# Reshaping a minibinder for a Burkholderia territorii NUDIX hydrolase

Target, the NUDIX hydrolase: MKERATVLCRRGDRILLVARLNARWTLPGGKPNDGESLRDAARRELQEETGLACGNARYLFRIAGTHKLHHVFLADIEPGAVARPAGEIAHCAWIDRESLGSLYCSQPTPRIVELAFEWLRQPRLVPGMIDQDVADLAS

Starting binder, 65 residues: MKFYSIVFIIQDKKGEQYLKVYTVPASTKNLKEITEYRKEELLEKLKGYPDLKLVETKVPLVEKD

Co-folded model of the target and the binder:
């Protein structure tokens, strides 16, 4: 199963999605280049697809989709930064996460977002592990 | 399950975009009328927000498992 760095950008309950022309909406992301860590791939793909610079990409969890293993990162984005479509991306837009079920999304996207918000609300479930330890393991 | 996804793309003065989305059953006979109703409702609300404008409307047919 191919691995993908998948990037969550959020502002409150809004999340950033991208879409190629006439395609389903999905979270920013892509597979790592040879020798590239998943964290570096997350930061690179975000910039390539949306123009956003990411100060930190915090690893949250991994989840299998239909064809890919998604490694989900939370991107640390400046509050005033403006996302714009770049490269092969035709649209880049914010949506309230509660509306994801009404949108033509890639299959795993609504579930990934649901789990990410649940993860961020709760204490670490593995005793002794902190978010930085999880993020370091993903790199 | 099939439905139409009415997607409005709204843009702010900085050029950043936001989605407002509605669903309509695939069986509906008056999709155009419903779409125009929702668009007029949105445009009325946007009168209170002069820095926001509707820039695109899409109505794809969506099939969910």
């Amino acid at each position: 199963m191919k691995e993908r760095a998948t990037v969550l950008c959020r502002r409150g309950d809004r999340i950033l999605l991208v879409a190629r022309l006439n395609a389903r909406w999905t979270l920013p992301g892509g597979k790592p280049n040879d020798g590239e860590s998943l964290r570096d791939a997350a930061r690179r793909e975000l910039q390539e697809e949306t123009g956003l610079a990411c100060g930190n990409a915090r690893y949250l969890f991994r989840i299998a989709g239909t064809h890919k293993l998604h490694h989900v990162f939370l991107a640390d984005i400046e509050p005033g930064a403006v996302a714009r479509p770049a490269g092969e991306i035709a649209h880049c837009a914010w949506i309230d996460r509660e509306s994801l079920g009404s949108l033509y999304c890639s299959q795993p996207t609504p579930r990934i977002v649901e789990l990410a918000f649940e993860w961020l609300r709760q204490p670490r479930l593995v005793p002794g592990m902190i978010d930085q330890d999880v993020a370091d393991l993903a790199s | 399950m099939k439905f139409y996804s009415i997607v409005f793309i709204i843009q702010d003065k900085k050029g950043e975009q936001y989605l407002k989305v509605y669903t309509v059953p695939a069986s509906t006979k008056n999709l155009k009328e419903i779409t125009e109703y929702r668009k007029e409702e949105l445009l009325e609300k946007l009168k209170g927000y002069p820095d926001l404008k509707l820039v695109e409307t899409k109505v794809p047919l969506v099939e969910k498992d």

The site centres on the target strand running from H91 to I95. The binder lays its second strand alongside, with Q17 and L19 making backbone hydrogen bonds to target W94. On one side lie target R11 and the G80–R84 loop; on the other, target G101–Y104. Target W25 borders the middle.

All structures and outcomes here are computed, and none has been checked by experiment. Each variant is built on the parent, the best design so far, and compared with it. Changes always refer to binder residues.

## 1. I9→M/K14→N/G15→N/E56→K

Binder K14, in a loop, rests on target V82 and hydrogen-bonds through its backbone to target R84. G15 grazes the same pair, while I9 and E56 brush target H91.

The variant is inferior by the score and is dropped. M9 and K56 settle against target H91, but N14 keeps only the backbone bond, and N15 merely skims target R84. Extra contact in one place does not guarantee a better interface.

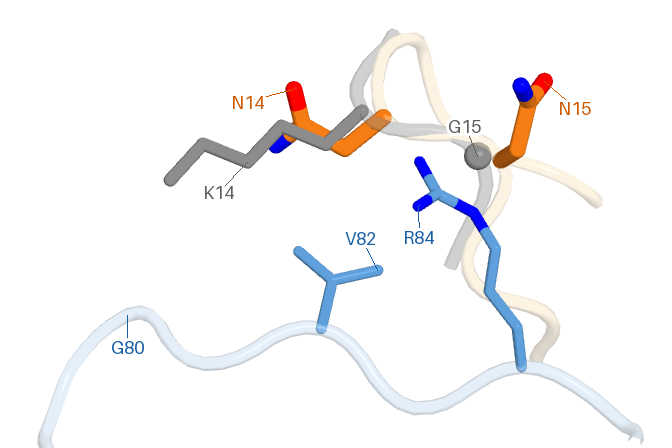
K14→N/G15→N near target G80, V82 and R84, with old side chains gray, new ones orange and target residues blue. Dashes in these pictures mark polar contacts in a single prediction; the text follows the consensus of the predictions, so the two can differ.

## 2. K14→R/K58→Q

Two lysines change: K14, against target V82, and K58, on the third strand against target H91.

Superior by the score, this variant becomes the parent. Binder R14 keeps the old contacts and adds a hydrogen bond to the backbone of target G80, despite approaching the positive target R11. Q58 only grazes target W25 and H91, and binder I9 now meets that tryptophan. Arginine's extra bond or the rearranged packing could explain the gain.

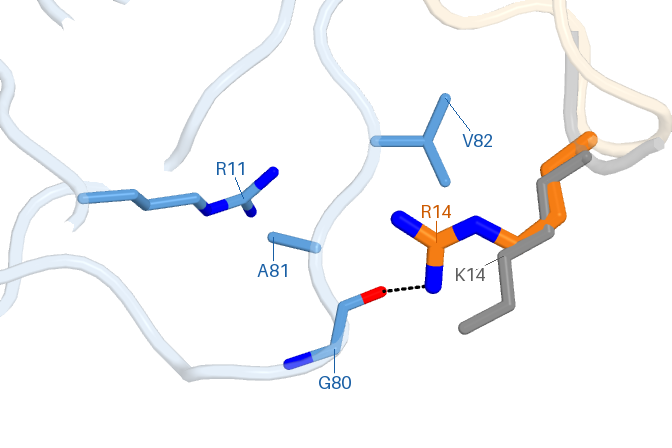
K14→R beside target R11, G80, A81 and V82.

## 3. S5→H

S5, on the first strand, hydrogen-bonds to the backbone of target S102.

This single change is far inferior by the score, and the binder can no longer be placed reliably. A small hydroxyl can sit close to a backbone, where a histidine ring probably lacks room.

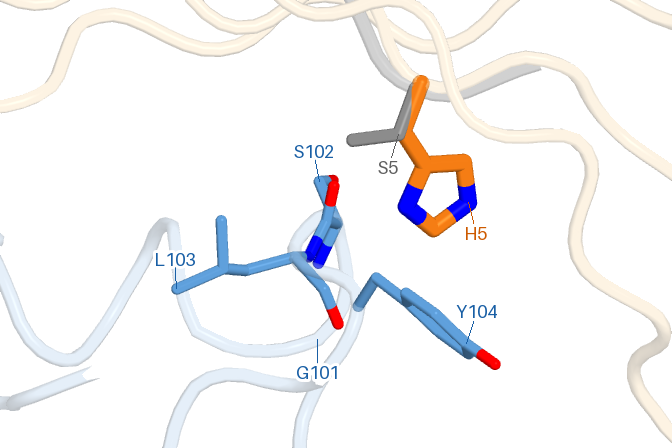
S5→H facing target G101, S102, L103 and Y104.

## 4. P60→I

P60, on the third strand, lies against target Y104.

The score hardly moves, so the parent stays. I60 meets the same tyrosine, suggesting that a larger nonpolar side chain has little to add here.

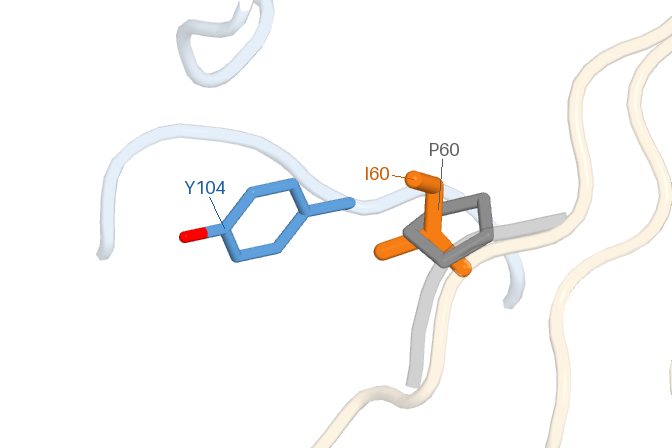
P60→I next to target Y104.

## 5. R14→K/T23→N

Binder R14 engages target G80, V82 and R84, while T23, on the second strand, touches target S102.

Variant and parent are about level, and neither change is kept. K14 loses the bond to target G80 but also the close approach to target R11, and N23 gains a hydrogen bond to target S102. These effects may cancel, or each may simply be small.

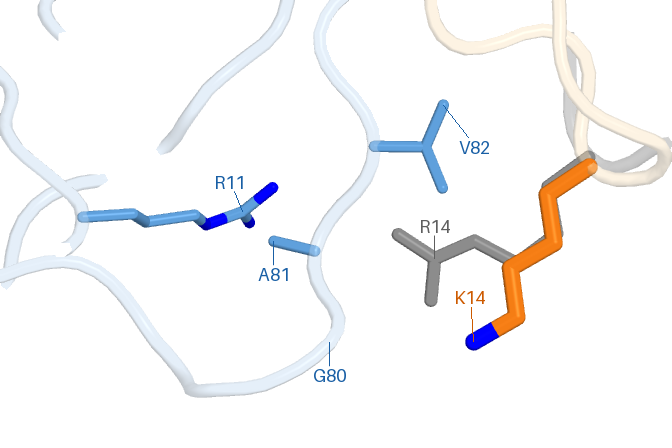
R14→K with target R11, G80, A81 and V82.

## 6. R14→W/L19→M/V21→Q/T23→H

L19 nestles among target W25, A93, I95 and L103. Further along its strand, V21 and T23 touch target S102, and binder R14 lies against the target's G80–R84 loop.

By the score, the result is far inferior, with no dependable model of the complex. Reshaping the leucine while making its neighbour polar plausibly disrupts the hydrophobic centre, although the four changes cannot be separated.

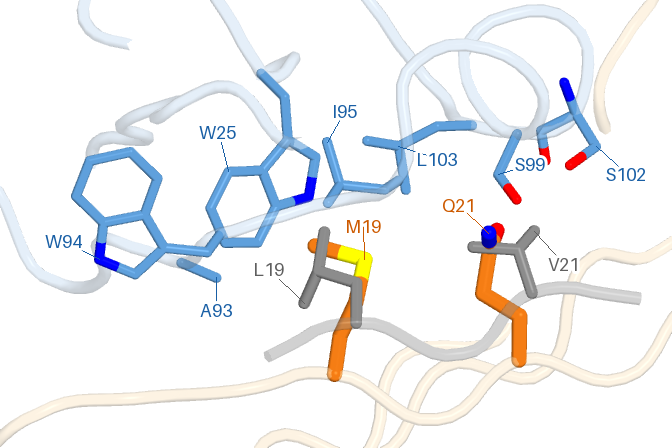
L19→M/V21→Q among target W25, A93, W94, I95, S99, S102 and L103.

## 7. R14→Q/Y18→G/E56→S/Q58→T

Y18, on the second strand, leans on target W94 and the target's own R14. Binder R14 contacts target G80, V82 and R84; E56 and Q58 lightly touch target H91.

This combination proves inferior by the score. Q14 retains only its backbone bond, G18 loses the tyrosine's contacts, and T58 has no stable partner. Nearby contacts shift too, with binder V7 leaving target L103. Glycine is a reasonable suspect, since it removes an aromatic surface and tends to destabilize strands.

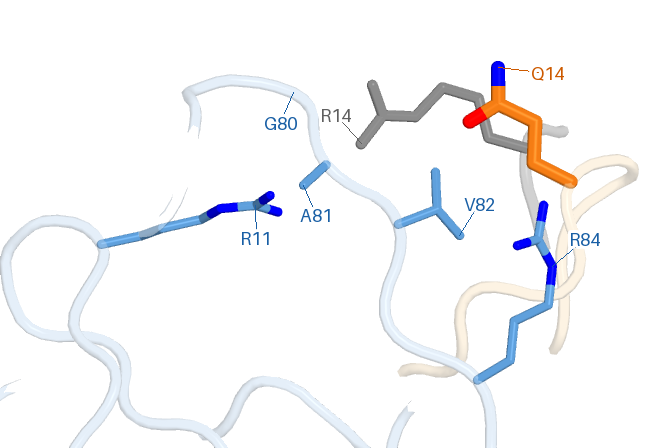
R14→Q near target R11, G80, A81, V82 and R84.

## 8. S5→T/G15→D/V21→W/V62→I

S5 and V21 both contact target S102. G15 skims target A83 and R84, and V62, on the third strand, rests on target Y104.

The variant is inferior by the score, and by a wide margin. Yet T5 keeps the hydrogen bond, D15 meets target R84, W21 reaches target S99, and I62 stays on the tyrosine. The losses lie elsewhere: V7 parts from target L103, and E16 loses its bond to target A83. Added bulk may push the binder's sheet out of position.

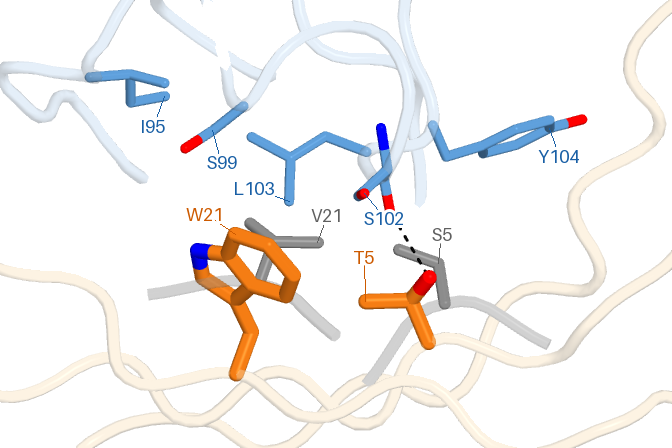
V21→W/S5→T beside target I95, S99, S102, L103 and Y104.

## 9. F3→T/V21→F/E56→S/Q58→V

F3, on the first strand, and V21 both lie against target S102. E56 and Q58 have only glancing contact with target H91.

The score marks this variant as far inferior, and no trustworthy arrangement emerges. Removing a ring at position 3 may leave a gap, while adding one at 21 may crowd the interface; neither is tested alone.

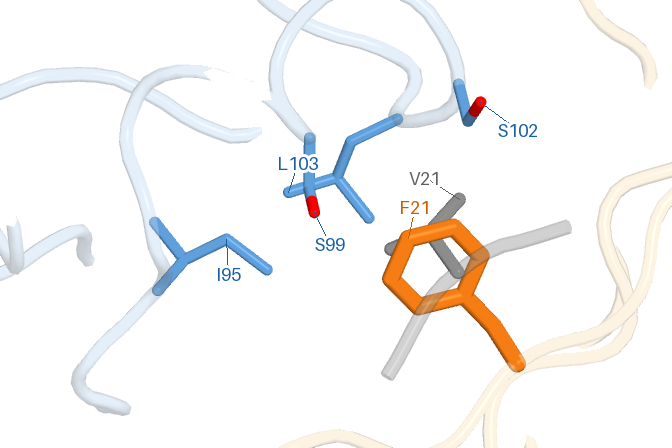
V21→F near target I95, S99, S102 and L103.

## 10. P60→N

The proline against target Y104 now becomes a small polar residue.

Asparagine is superior by the score and is carried forward. N60 touches the same tyrosine, so the contacts do not explain the gain. Proline often suits strands poorly, but isoleucine made no difference here, which points to something beyond proline's removal.

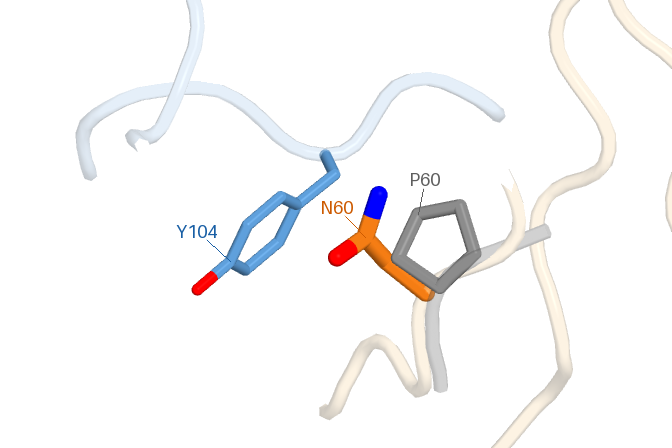
P60→N alongside target Y104.

## 11. R14→D/E36→K/L43→E/N60→P

Binder R14 contacts target G80, V82 and R84, and N60 touches target Y104. E36 and L43 sit in the binder's helix without lasting target contact.

The outcome is inferior by the score. D14 holds only the backbone bond to target R84, the helix positions stay unengaged, and P60 still meets the tyrosine. Restoring proline undoes the previous gain and probably accounts for some of the decline.

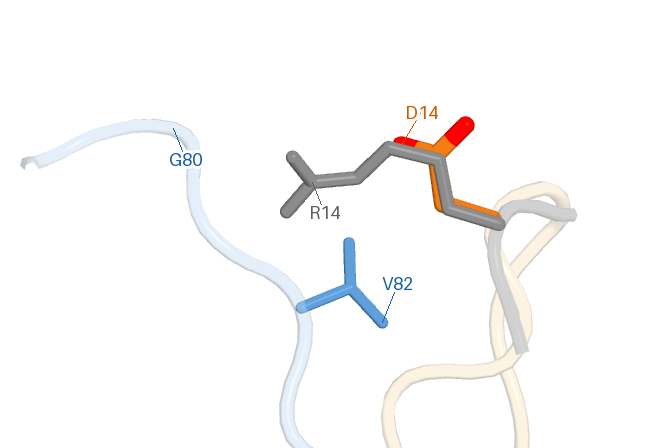
R14→D by target G80 and V82.

## 12. V7→T/Q17→H/L61→F/K64→R

V7, on the first strand, touches target L103, while Q17 rests on target A93 and pairs with target W94. On the third strand, L61 grazes target Y104 and K64 hydrogen-bonds to the backbone of target G101.

Together these changes are superior by the score, and all four enter the parent. Each new residue keeps its predecessor's contacts, leaving no obvious cause. A subtly better fit is possible, but no single change can take the credit.

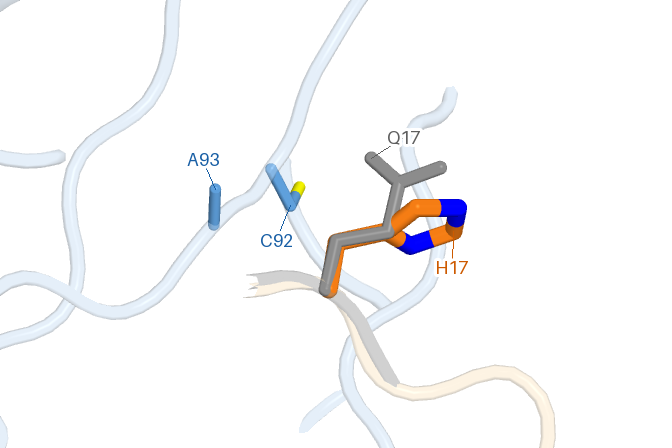
Q17→H near target C92 and A93, with the old binder laid onto the new pose.

## 13. I10→D

I10 belongs to the first strand and has no regular partner on the target.

The score is essentially unchanged, and isoleucine stays. D10 makes no steady contact either, which is probably why the interface tolerates a new charge there.

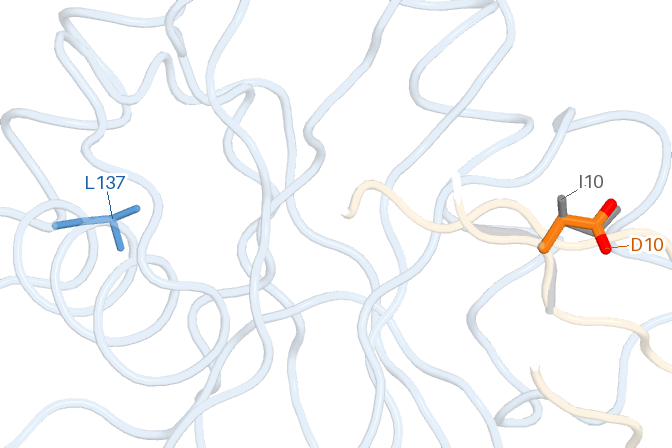
I10→D shown with target L137.

## 14. E16→W/L19→M/V21→Q/T23→Y

All four positions lie on the second strand. E16 forms a salt bridge with target R11 and hydrogen bonds with target A83 and W94. L19 fills the hydrophobic centre, V21 touches target S102 and L103, and T23 meets that same serine.

Far inferior by the score, this variant yields no convincing complex. It shares L19→M/V21→Q with variant 6, casting suspicion on that pair, though the large rings at 16 and 23 could also interfere.

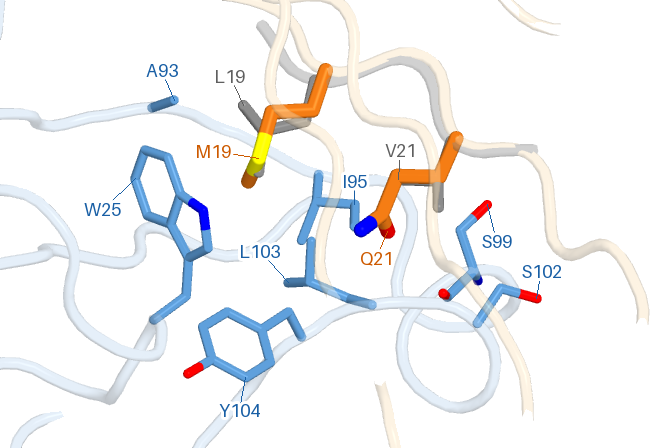
L19→M/V21→Q laid onto the earlier design's pose, near target W25, A93, I95, S102 and L103.

## 15. T23→I/Y49→F

T23 touches target S102, whereas Y49 sits in a loop with no consistent target contact.

The result is roughly a tie, and the parent stands. I23 keeps the contact and F49 makes none, so neither hydroxyl appears important to the interface.

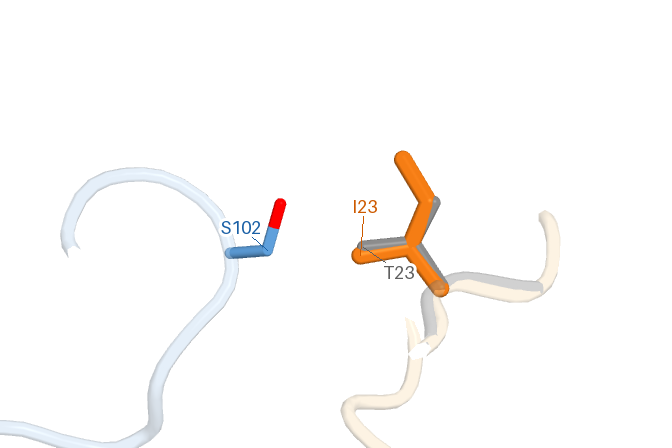
T23→I beside target S102.

## 16. F3→H/R14→K/L19→V/R64→Q

F3 lies on target S102, and binder R14 on target G80 and V82. L19 spans target W25, A93, I95 and L103, and R64 bonds to target G101.

This set is far inferior by the score. H3 and Q64 both hydrogen-bond to the target backbone, while K14 only brushes the target loop. V19 preserves the strand pairing but no longer reaches target A93 or L103. An underfilled hydrophobic centre is a likely contributor.

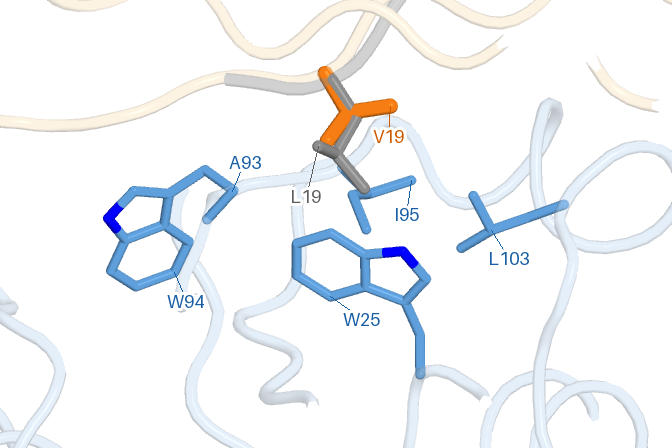
L19→V among target W25, A93, W94, I95 and L103.

## 17. R14→M/E16→Q

Binder R14 contacts target G80 and V82. E16 pairs its charge with target R11 and also engages target V82, A83 and W94.

By the score little separates variant from parent, which is retained. M14 makes only slight contact. Q16 loses the salt bridge, but still bonds to target W94 and finds the backbone of target A81. Hydrogen bonding may matter more here than charge, at least when both charged residues go together.

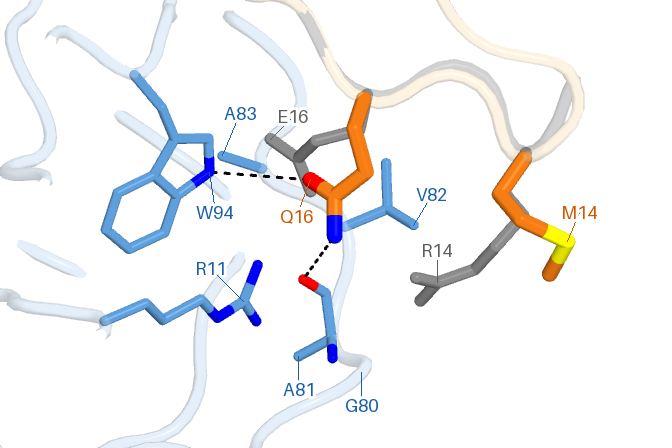
E16→Q/R14→M with target R11, G80, A81, V82, A83 and W94.

## 18. H17→I/R64→V

H17 rests on target A93 and pairs with target W94, while R64 reaches the backbone of target G101.

The pair comes out far inferior by the score. I17 keeps the old contacts and adds target C92, but V64 loses touch with the target. Valine's side chain cannot donate the hydrogen bond that lysine, arginine and glutamine all supply, a plausible cause, although losing histidine may also matter.

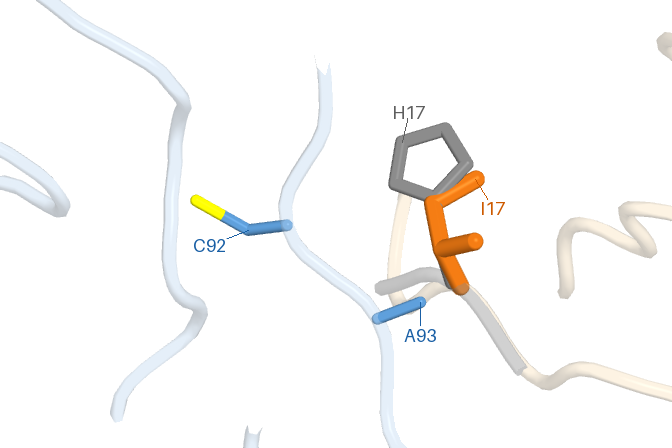
H17→I against target C92 and A93.

## 19. F3→L/R14→P/L19→F/R64→V

F3 meets target S102, binder R14 meets target G80 and V82, L19 occupies the hydrophobic centre, and R64 bonds to target G101.

The variant is far inferior by the score, and its position on the target is uncertain. Phenylalanine may overfill the leucine's space, proline may distort the loop, and valine again offers no side-chain hydrogen bond. Their shares are unknown.

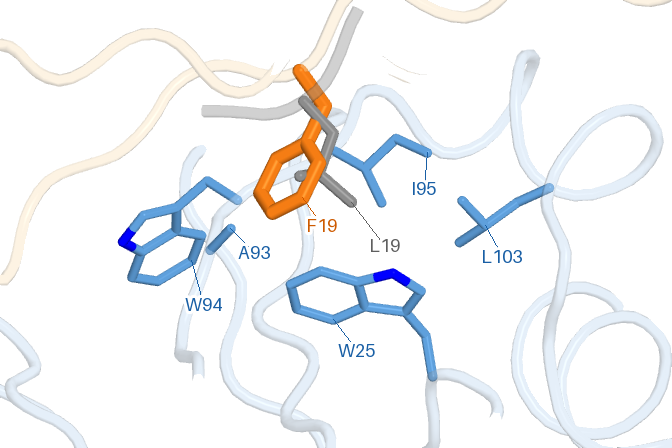
L19→F laid onto the earlier design's pose, among target W25, A93, W94, I95 and L103.

## What this target wants from a binder

The best design is variant 12, far superior to the start by the score. It carries V7→T/K14→R/Q17→H/K58→Q/P60→N/L61→F/K64→R. Its interface is confidently predicted and includes a hydrogen bond from binder Q58 to target W25.

Final binder: MKFYSITFIIQDKRGEHYLKVYTVPASTKNLKEITEYRKEELLEKLKGYPDLKLVETQVNFVERD

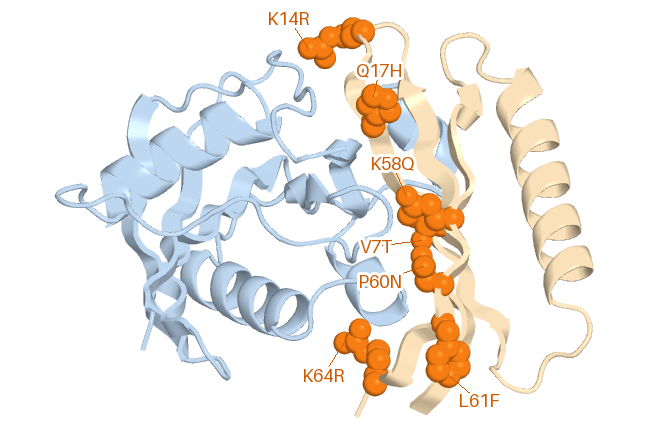
The whole final complex, with the target pale blue, the binder pale orange and side chains that differ from the start as orange spheres.

The predictions favor a strand that pairs with target W94 through binder positions 17 and 19, with leucine at 19 covering target W25, A93, I95 and L103. They also favor keeping aromatic F3 and Y18 and compact V21. Every variant replacing one of these four side chains is inferior, though always with other changes present.

Along target G101–Y104, the models prefer a small hydroxyl at binder position 5 and asparagine at 60, both supported by single changes. A long hydrogen-bond donor at 64 also appears useful. At the other end, glutamate or glutamine at 16 can bond to target W94, and binder positions 10, 14 and 23 allow some variety.

The predictions argue against bulk at binder positions 5 and 21, a reshaped side chain at 19, glycine at 18 and a short nonpolar residue at 64. On this surface, they reward preserving a close fit more consistently than adding contacts.